# Side-chain swaps in a minibinder against ribonuclease P protein

The target is the ribonuclease P protein component from an unclassified Prevotella.

Target sequence: MDKPVLTFSKKEHIVSRKTIDKLFSGGNRSMVVFPIRMVYMQAEMDDVPVEVMVSVSKRHFKRAVKRNRVKRQIREAYRKNKALLISEVEKCENKKFALAFIYLADELMTSETIEESIRKLLARLSEKVANSLHNEENR

Starting binder sequence: QPNFGANVFDRDFSGFSKEELRDLRAYIEMKIDYLESGEMDASEAEEKAEFEAALARVDAYDDR

In silico complex, binder last:
Amino acid sequence: MDKPVLTFSKKEHIVSRKTIDKLFSGGNRSMVVFPIRMVYMQAEMDDVPVEVMVSVSKRHFKRAVKRNRVKRQIREAYRKNKALLISEVEKCENKKFALAFIYLADELMTSETIEESIRKLLARLSEKVANSLHNEENR
Amino acid sequence: QPNFGANVFDRDFSGFSKEELRDLRAYIEMKIDYLESGEMDASEAEEKAEFEAALARVDAYDDR
Repeated sequence: MDKPVLTFSKKEHIVSRKTIDKLFSGGNRSMVVFPIRMVYMQAEMDDVPVEVMVSVSKRHFKRAVKRNRVKRQIREAYRKNKALLISEVEKCENKKFALAFIYLADELMTSETIEESIRKLLARLSEKVANSLHNEENR
Repeated sequence: QPNFGANVFDRDFSGFSKEELRDLRAYIEMKIDYLESGEMDASEAEEKAEFEAALARVDAYDDR
């Protein structure tokens, strides 16, 4: 069995103030599979096809231990499933993506529930990316 | 070219939906998380404090 790429490197974390600002500047660029909202955009990045940031609100979880647990669950789910999106993004050398995962629930959830939501979101975005590449080729 | 960050400190929240307030909160918290993810100099610590104040304003409005 080939070993899948399961890493989630520092370069895959959003590291630019401009990227965060652009990600939340207007437009209808989100999908929801409860308990996860994914905000996304096409972006310019040199080193990686996709950058990711995760938000778990202090409004819902006052204790950092719980917030960090949920962030870890989301990052692990992304790491295990990122190939669903990266496989399509890499088909176009000039298209990169920035993603933000926002945890919507006010309670802890199982890793299985979170991973299923992340997998569905990544698959849906991958489909949009594939359709966008098709439309550009037909122009 | 406007962006969300340019407006967060002075923005009037009237007319924001609950979803828009949630997105604004997530944006502010991500800026704070970004600043906290590395070593902060004094300028970055001031920026974080400004975002924390903005977050308190959003929460106060949302609690109305």

All structures and outcomes here are computed predictions, untested by experiment.

## Asp23Ser + Tyr34Ser + Glu44Phe

In binder helix 1, Asp23 forms a salt bridge with target Arg37, while Tyr34 lies against target Val15, Ser16, Arg17 and Ile20 and hydrogen-bonds to the Val15 backbone. Glu44, in helix 2, pairs with target Arg17. With these swaps, the binder is predicted to bind far worse than the starting design, which remains the incumbent. No reliable pose emerges. Losing both acids and the ring may be responsible, but their effects cannot be separated.

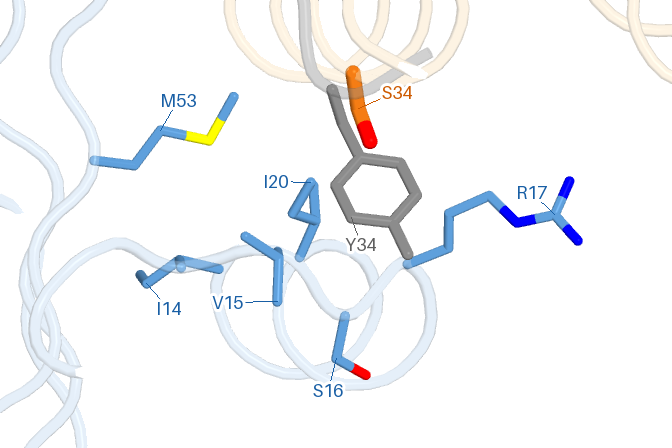
Tyr34Ser, with the old side chain gray, the new one orange, and target residues including Val15, Arg17 and Ile20 blue. The close-ups each come from a single predicted structure, whose polar contacts are dashed; only those that persist from model to model count as bonds in the text.

## Tyr27Glu

Tyr27, in helix 1, rests on target Ile20, Asp21 and Phe24 and hydrogen-bonds to Asp21. For this mutant, predicted affinity falls far below the incumbent's, and its placement is uncertain. Glutamate probably fails to cover the hydrophobic patch and puts a like charge beside Asp21.

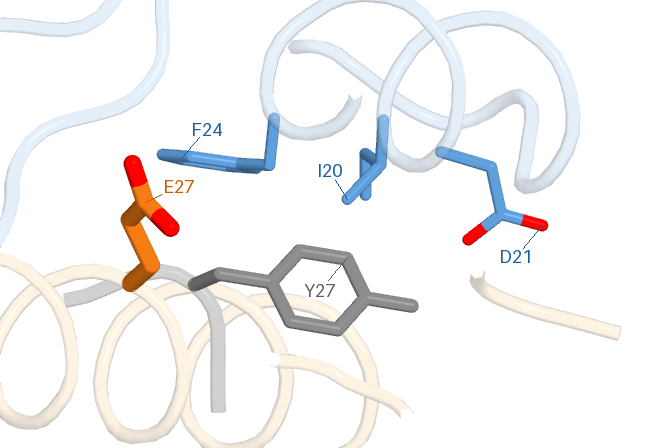
Tyr27Glu with target Ile20, Asp21 and Phe24.

## Arg25Asp

Arg25, in helix 1, lies against target Arg59 despite their shared positive charge. After the swap, predicted affinity is much lower. An acid might seem the natural partner for Arg59, and no dependable pose explains the result. Possibly the long arginine side chain matters more than the repulsion.

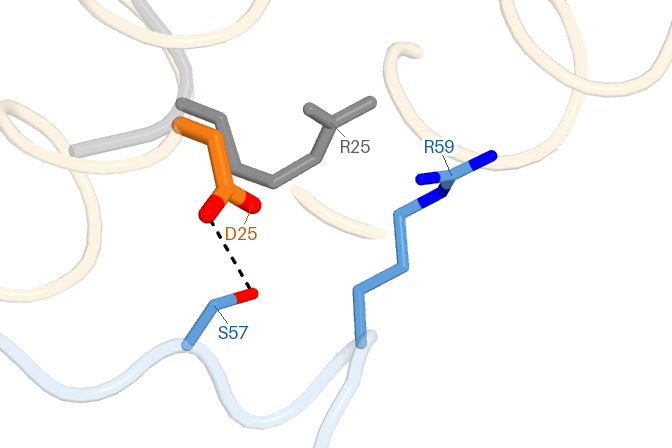
Arg25Asp with target Ser57 and Arg59.

## Arg25Val + Glu29Ala + Asp59Tyr

Binder Arg25 touches target Arg59, which also pairs with Asp59 of helix 2. Binder Glu29 hydrogen-bonds to target Ser57 and the Lys58 backbone. If these swaps are made, the binder is expected to bind far worse. Its position is unresolved, and the loss of any of these charged side chains could contribute.

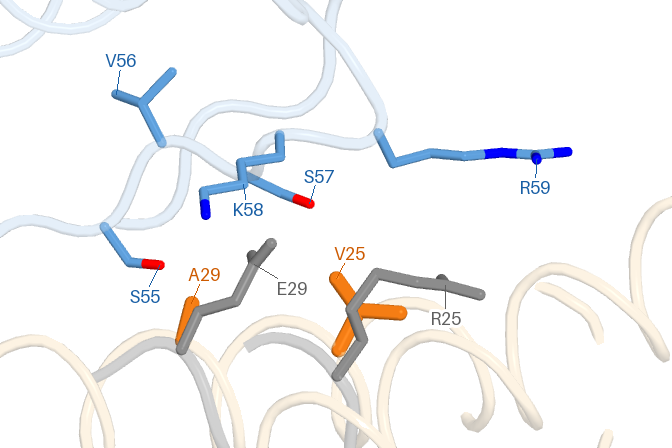
Glu29Ala and Arg25Val with target Ser57, Lys58 and Arg59.

## Tyr27Ile + Leu35Ile + Glu47Lys

Binder Tyr27 covers target Ile20, Asp21 and Phe24. Leu35 of helix 1 only grazes target Arg17, the salt-bridge partner of Glu47 in helix 2. Modelled affinity falls relative to the incumbent, with no trustworthy pose. Removing the ring and placing lysine near Arg17 are both plausible causes.

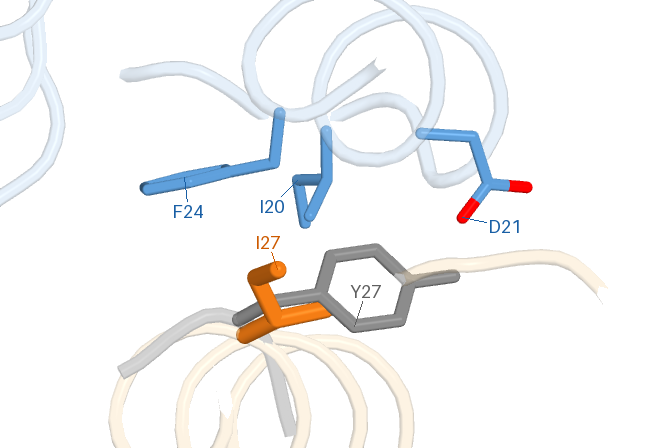
Tyr27Ile beside target Ile20, Asp21 and Phe24.

## Met30Val

Met30, in helix 1, sits against target Phe24, Met53, Ser55 and Ala100. After the swap, computed affinity is lower, and the binder cannot be placed reliably. Valine may be too short to fill this site, and its beta branch is generally unfavorable in a helix.

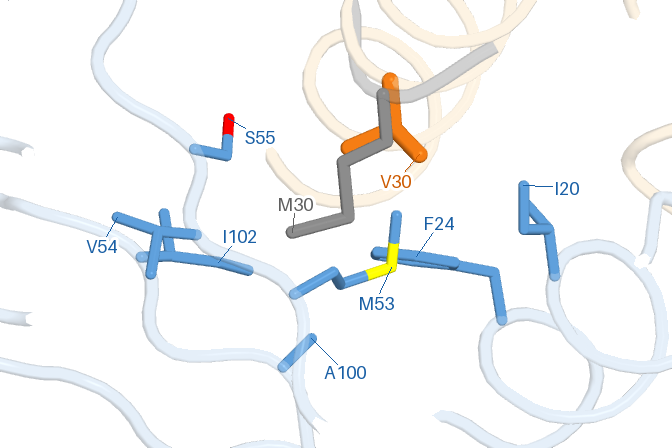
Met30Val with target Phe24, Met53, Ser55 and Ala100.

## Tyr34Trp + Asp59Trp

Binder Tyr34 hydrogen-bonds to the target's Val15 backbone, and binder Asp59 pairs with target Arg59. With both swaps, the binder is predicted to bind worse. Trp34 touches target Arg17 and Ile20, while Trp59 meets target Lys58 and Arg59, with a backbone hydrogen bond to the latter. These contacts apparently do not repay the lost tyrosine hydrogen bond, the salt bridge and binder Arg25's contact with Arg59.

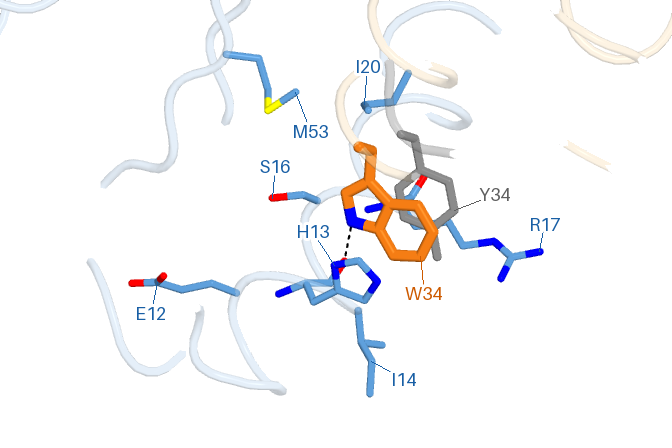
Tyr34Trp with target Ser16, Arg17 and Ile20.

## Lys31Gln

Lys31, in helix 1, touches target Ile20 and forms a salt bridge with Asp21. For this mutant, predicted affinity stays about level, and the incumbent is retained. Gln31 keeps the Ile20 contact and hydrogen-bonds to target Arg17 and Asp21, while binder Leu35 settles against Arg17. These gains may offset the lost salt bridge.

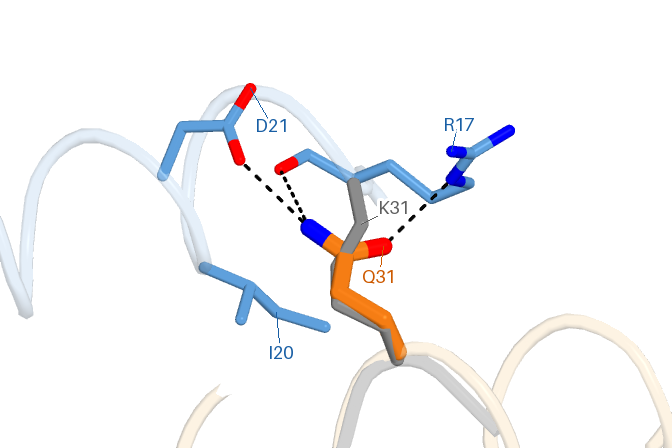
Lys31Gln with target Arg17, Ile20 and Asp21.

## Met30Leu

Binder Met30 occupies the site formed by target Phe24, Met53, Ser55 and Ala100. After the swap, predicted affinity is higher, and the mutant becomes the incumbent. Leu30 trades target Ala100 for Ile20, and binder Phe4 gains a backbone-to-backbone hydrogen bond with Phe24. Leucine probably fits well because it reaches farther than valine and is less flexible than methionine.

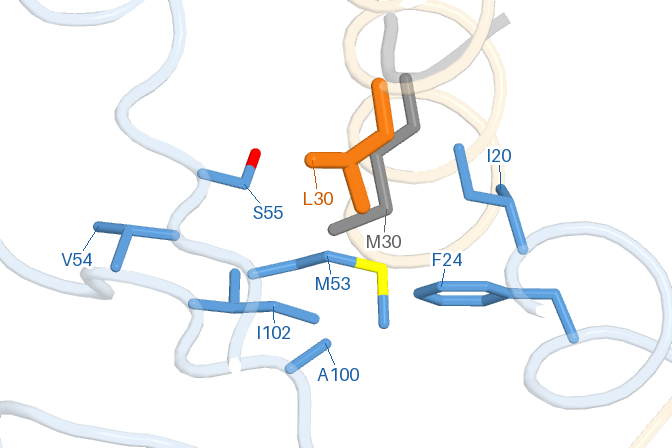
Met30Leu with target Ile20, Phe24, Met53 and Ser55.

## Gly5Pro

Gly5, in the binder's N-terminal loop, has no lasting contact with the target. With proline here, the binder is expected to bind better, and the swap is carried forward. Pro5 rests on target Asp21 and Phe24. Its ring adds contact surface and may stiffen the loop, reducing the cost of ordering it.

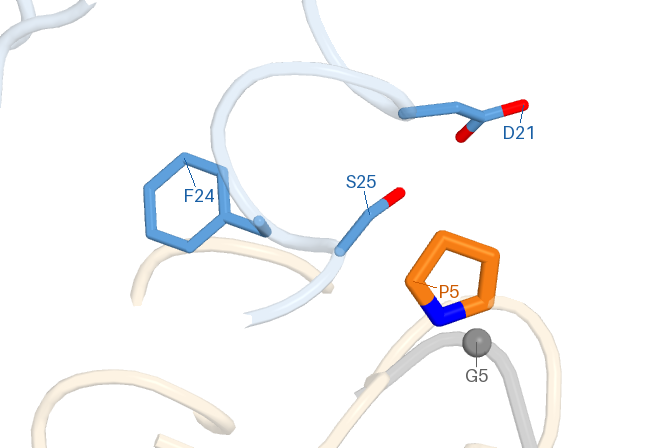
Gly5Pro with target Asp21, Phe24 and Ser25.

## Ala26Ser + Glu29Asp + Leu30Phe

Along helix 1, Ala26 touches target Ile102, Glu29 reaches target Ser57 and the Lys58 backbone, and Leu30 contacts target Ile20, Phe24, Met53 and Ser55. Computed affinity falls steeply relative to the incumbent. Ser26 still touches Ile102, and Asp29 hydrogen-bonds to Ser57 but loses Lys58. Phe30 leaves Ile20 and adds target Val54, Ala100 and Ile102, while binder Glu19 pairs with target Arg37. Crowding by the ring, the shorter acid or a hydroxyl against Ile102 could outweigh the added contacts.

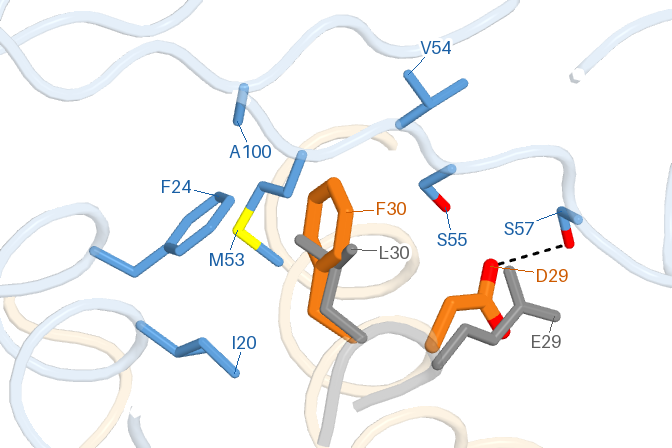
Leu30Phe and Glu29Asp with target Phe24, Met53, Ser55 and Ser57.

## Gln1His + Tyr27Trp + Asp63Thr

Binder Gln1 hydrogen-bonds to the target's Phe24 backbone, Tyr27 covers target Ile20, Asp21 and Phe24, and Asp63 of helix 2 pairs with target Arg59. After these swaps, modelled affinity is much lower, with no convincing pose. Tryptophan may be too bulky here, although either accompanying swap could also be responsible.

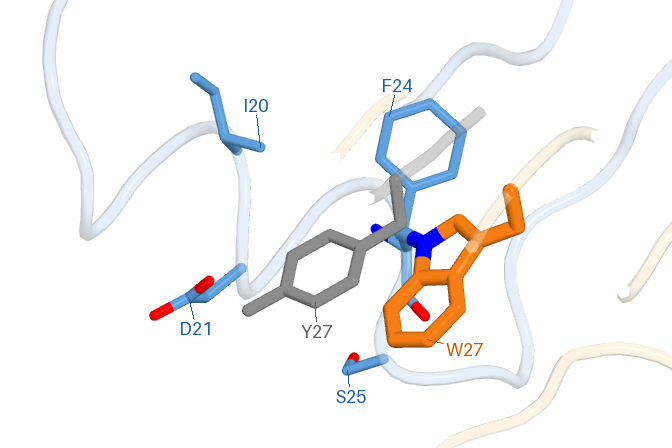
Tyr27Trp with target Ile20, Asp21 and Phe24.

## Lys31Arg + Asp59Asn + Asp62Glu

Binder Lys31 touches target Ile20 and pairs with Asp21, close to Arg17. In helix 2, Asp59 and Asp62 both pair with target Arg59. With these swaps, the binder is predicted to bind better, and it becomes the incumbent. Arg31 keeps the lysine's contacts and also leans on Arg17, which loses its salt bridge with binder Glu47. Asn59 hydrogen-bonds to Arg59, and Glu62 maintains a salt bridge there. The arrangement around Arg59 may improve, but no single swap can be credited.

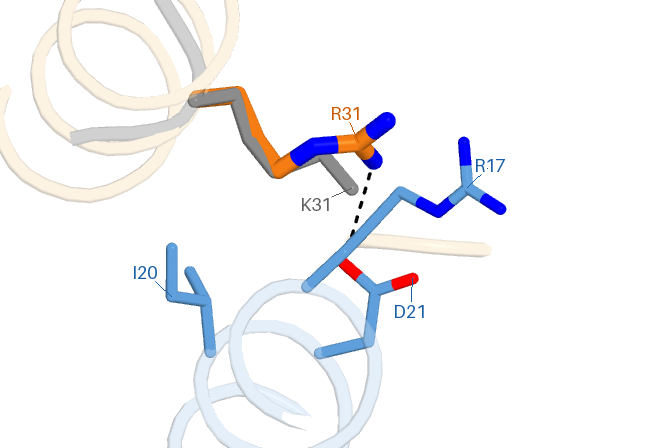
Lys31Arg with target Arg17, Ile20 and Asp21.

## Arg22Ile + Arg31Lys

In helix 1, Arg22 lies on target Leu104, and Arg31 contacts target Arg17, Ile20 and Asp21. Predicted affinity rises relative to the incumbent, and both swaps are kept. Ile22 still touches Leu104, Lys31 retains Ile20 and Asp21, binder Glu47 regains Arg17, and binder Glu19 meets target Arg37. A hydrophobic partner plausibly suits Leu104, though the return to lysine may also contribute.

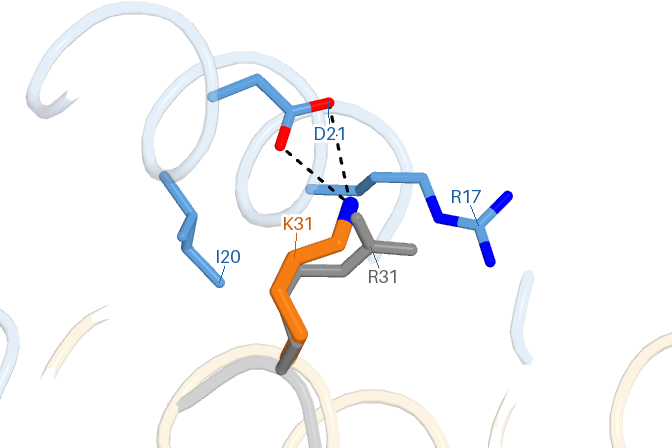
Arg31Lys beside target Arg17, Ile20 and Asp21.

## Asn3Arg + Leu30Met

Asn3, in the binder's loop, touches target Ser25, while Leu30 sits among target Ile20, Phe24, Met53 and Ser55. After these swaps, computed affinity is lower. Arg3 only brushes target Gly26, and Met30 lacks the Met53 contact. Target Phe24 gains a contact with binder Ala26 but loses its backbone hydrogen bond with binder Phe4. Leucine's earlier advantage suggests that methionine accounts for part of the decline.

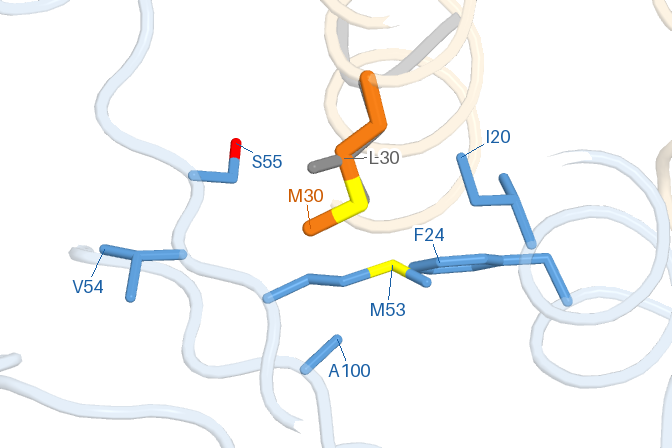
Leu30Met with target Ile20, Phe24, Met53 and Ser55.

## Pro5Arg

In the incumbent, loop residue Pro5 rests on target Asp21. With arginine here, the binder is expected to bind worse. Arg5 forms a salt bridge with Asp21, but binder Asn3 loses target Ser25. Proline thus outperforms both glycine and arginine, probably by holding the loop in shape.

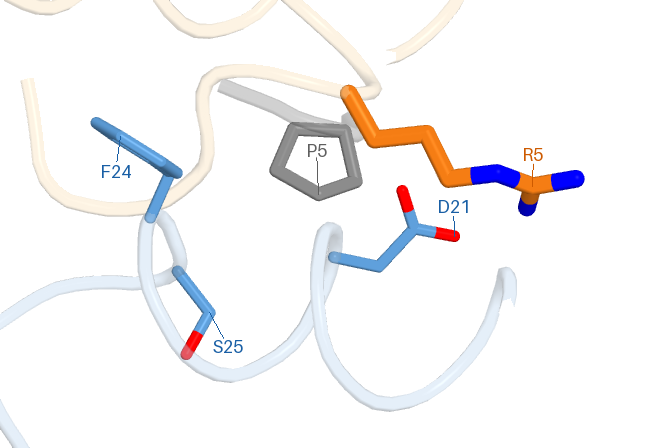
Pro5Arg with target Asp21, Phe24 and Ser25.

## Gly5Pro + Arg22Ile + Met30Leu + Asp59Asn + Asp62Glu

The best design carries these swaps. It has a confidently modelled interface and is predicted to bind far better than the starting design.

Final binder sequence: QPNFPANVFDRDFSGFSKEELIDLRAYIELKIDYLESGEMDASEAEEKAEFEAALARVNAYEDR

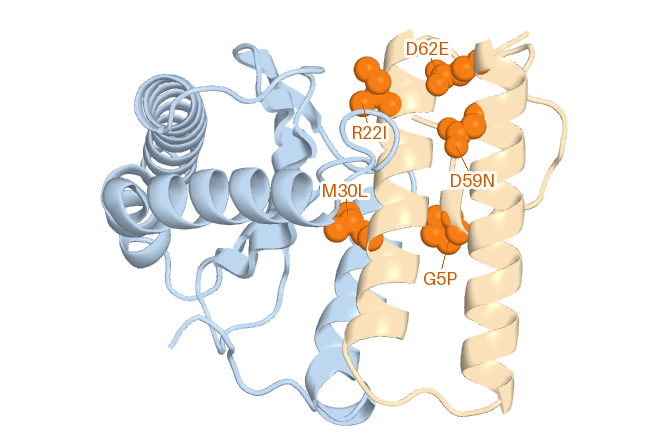
The final complex, with the target pale blue, the binder pale orange and side chains that differ from the start as orange spheres.

The predictions favor a helix that covers the target's hydrophobic surface around Ile20, Phe24 and Met53, with tyrosine at binder position 27 and leucine at 30. They also favor proline at 5, in the loop that meets target Asp21, Phe24 and Ser25. Isoleucine at 22, facing target Leu104, appears suitable but is tested only in combination.

Around this core, the favored binder keeps Asp23 for target Arg37, Glu29 for target Ser57 and Lys58, Asp33 for target Lys71, and Glu47 for target Arg17. Binder Tyr34 now hydrogen-bonds to the backbone of target Lys10 and His13, while binder Arg25, Asn59, Glu62 and Asp63 surround target Arg59. Position 31 accepts lysine or glutamine opposite target Asp21.

The predictions disfavor the acids tried at binder positions 25 and 27, valine at 30 and arginine at 5. Larger aromatic rings at 27, 30 or 34 also appear best avoided, although that evidence comes only from combined swaps.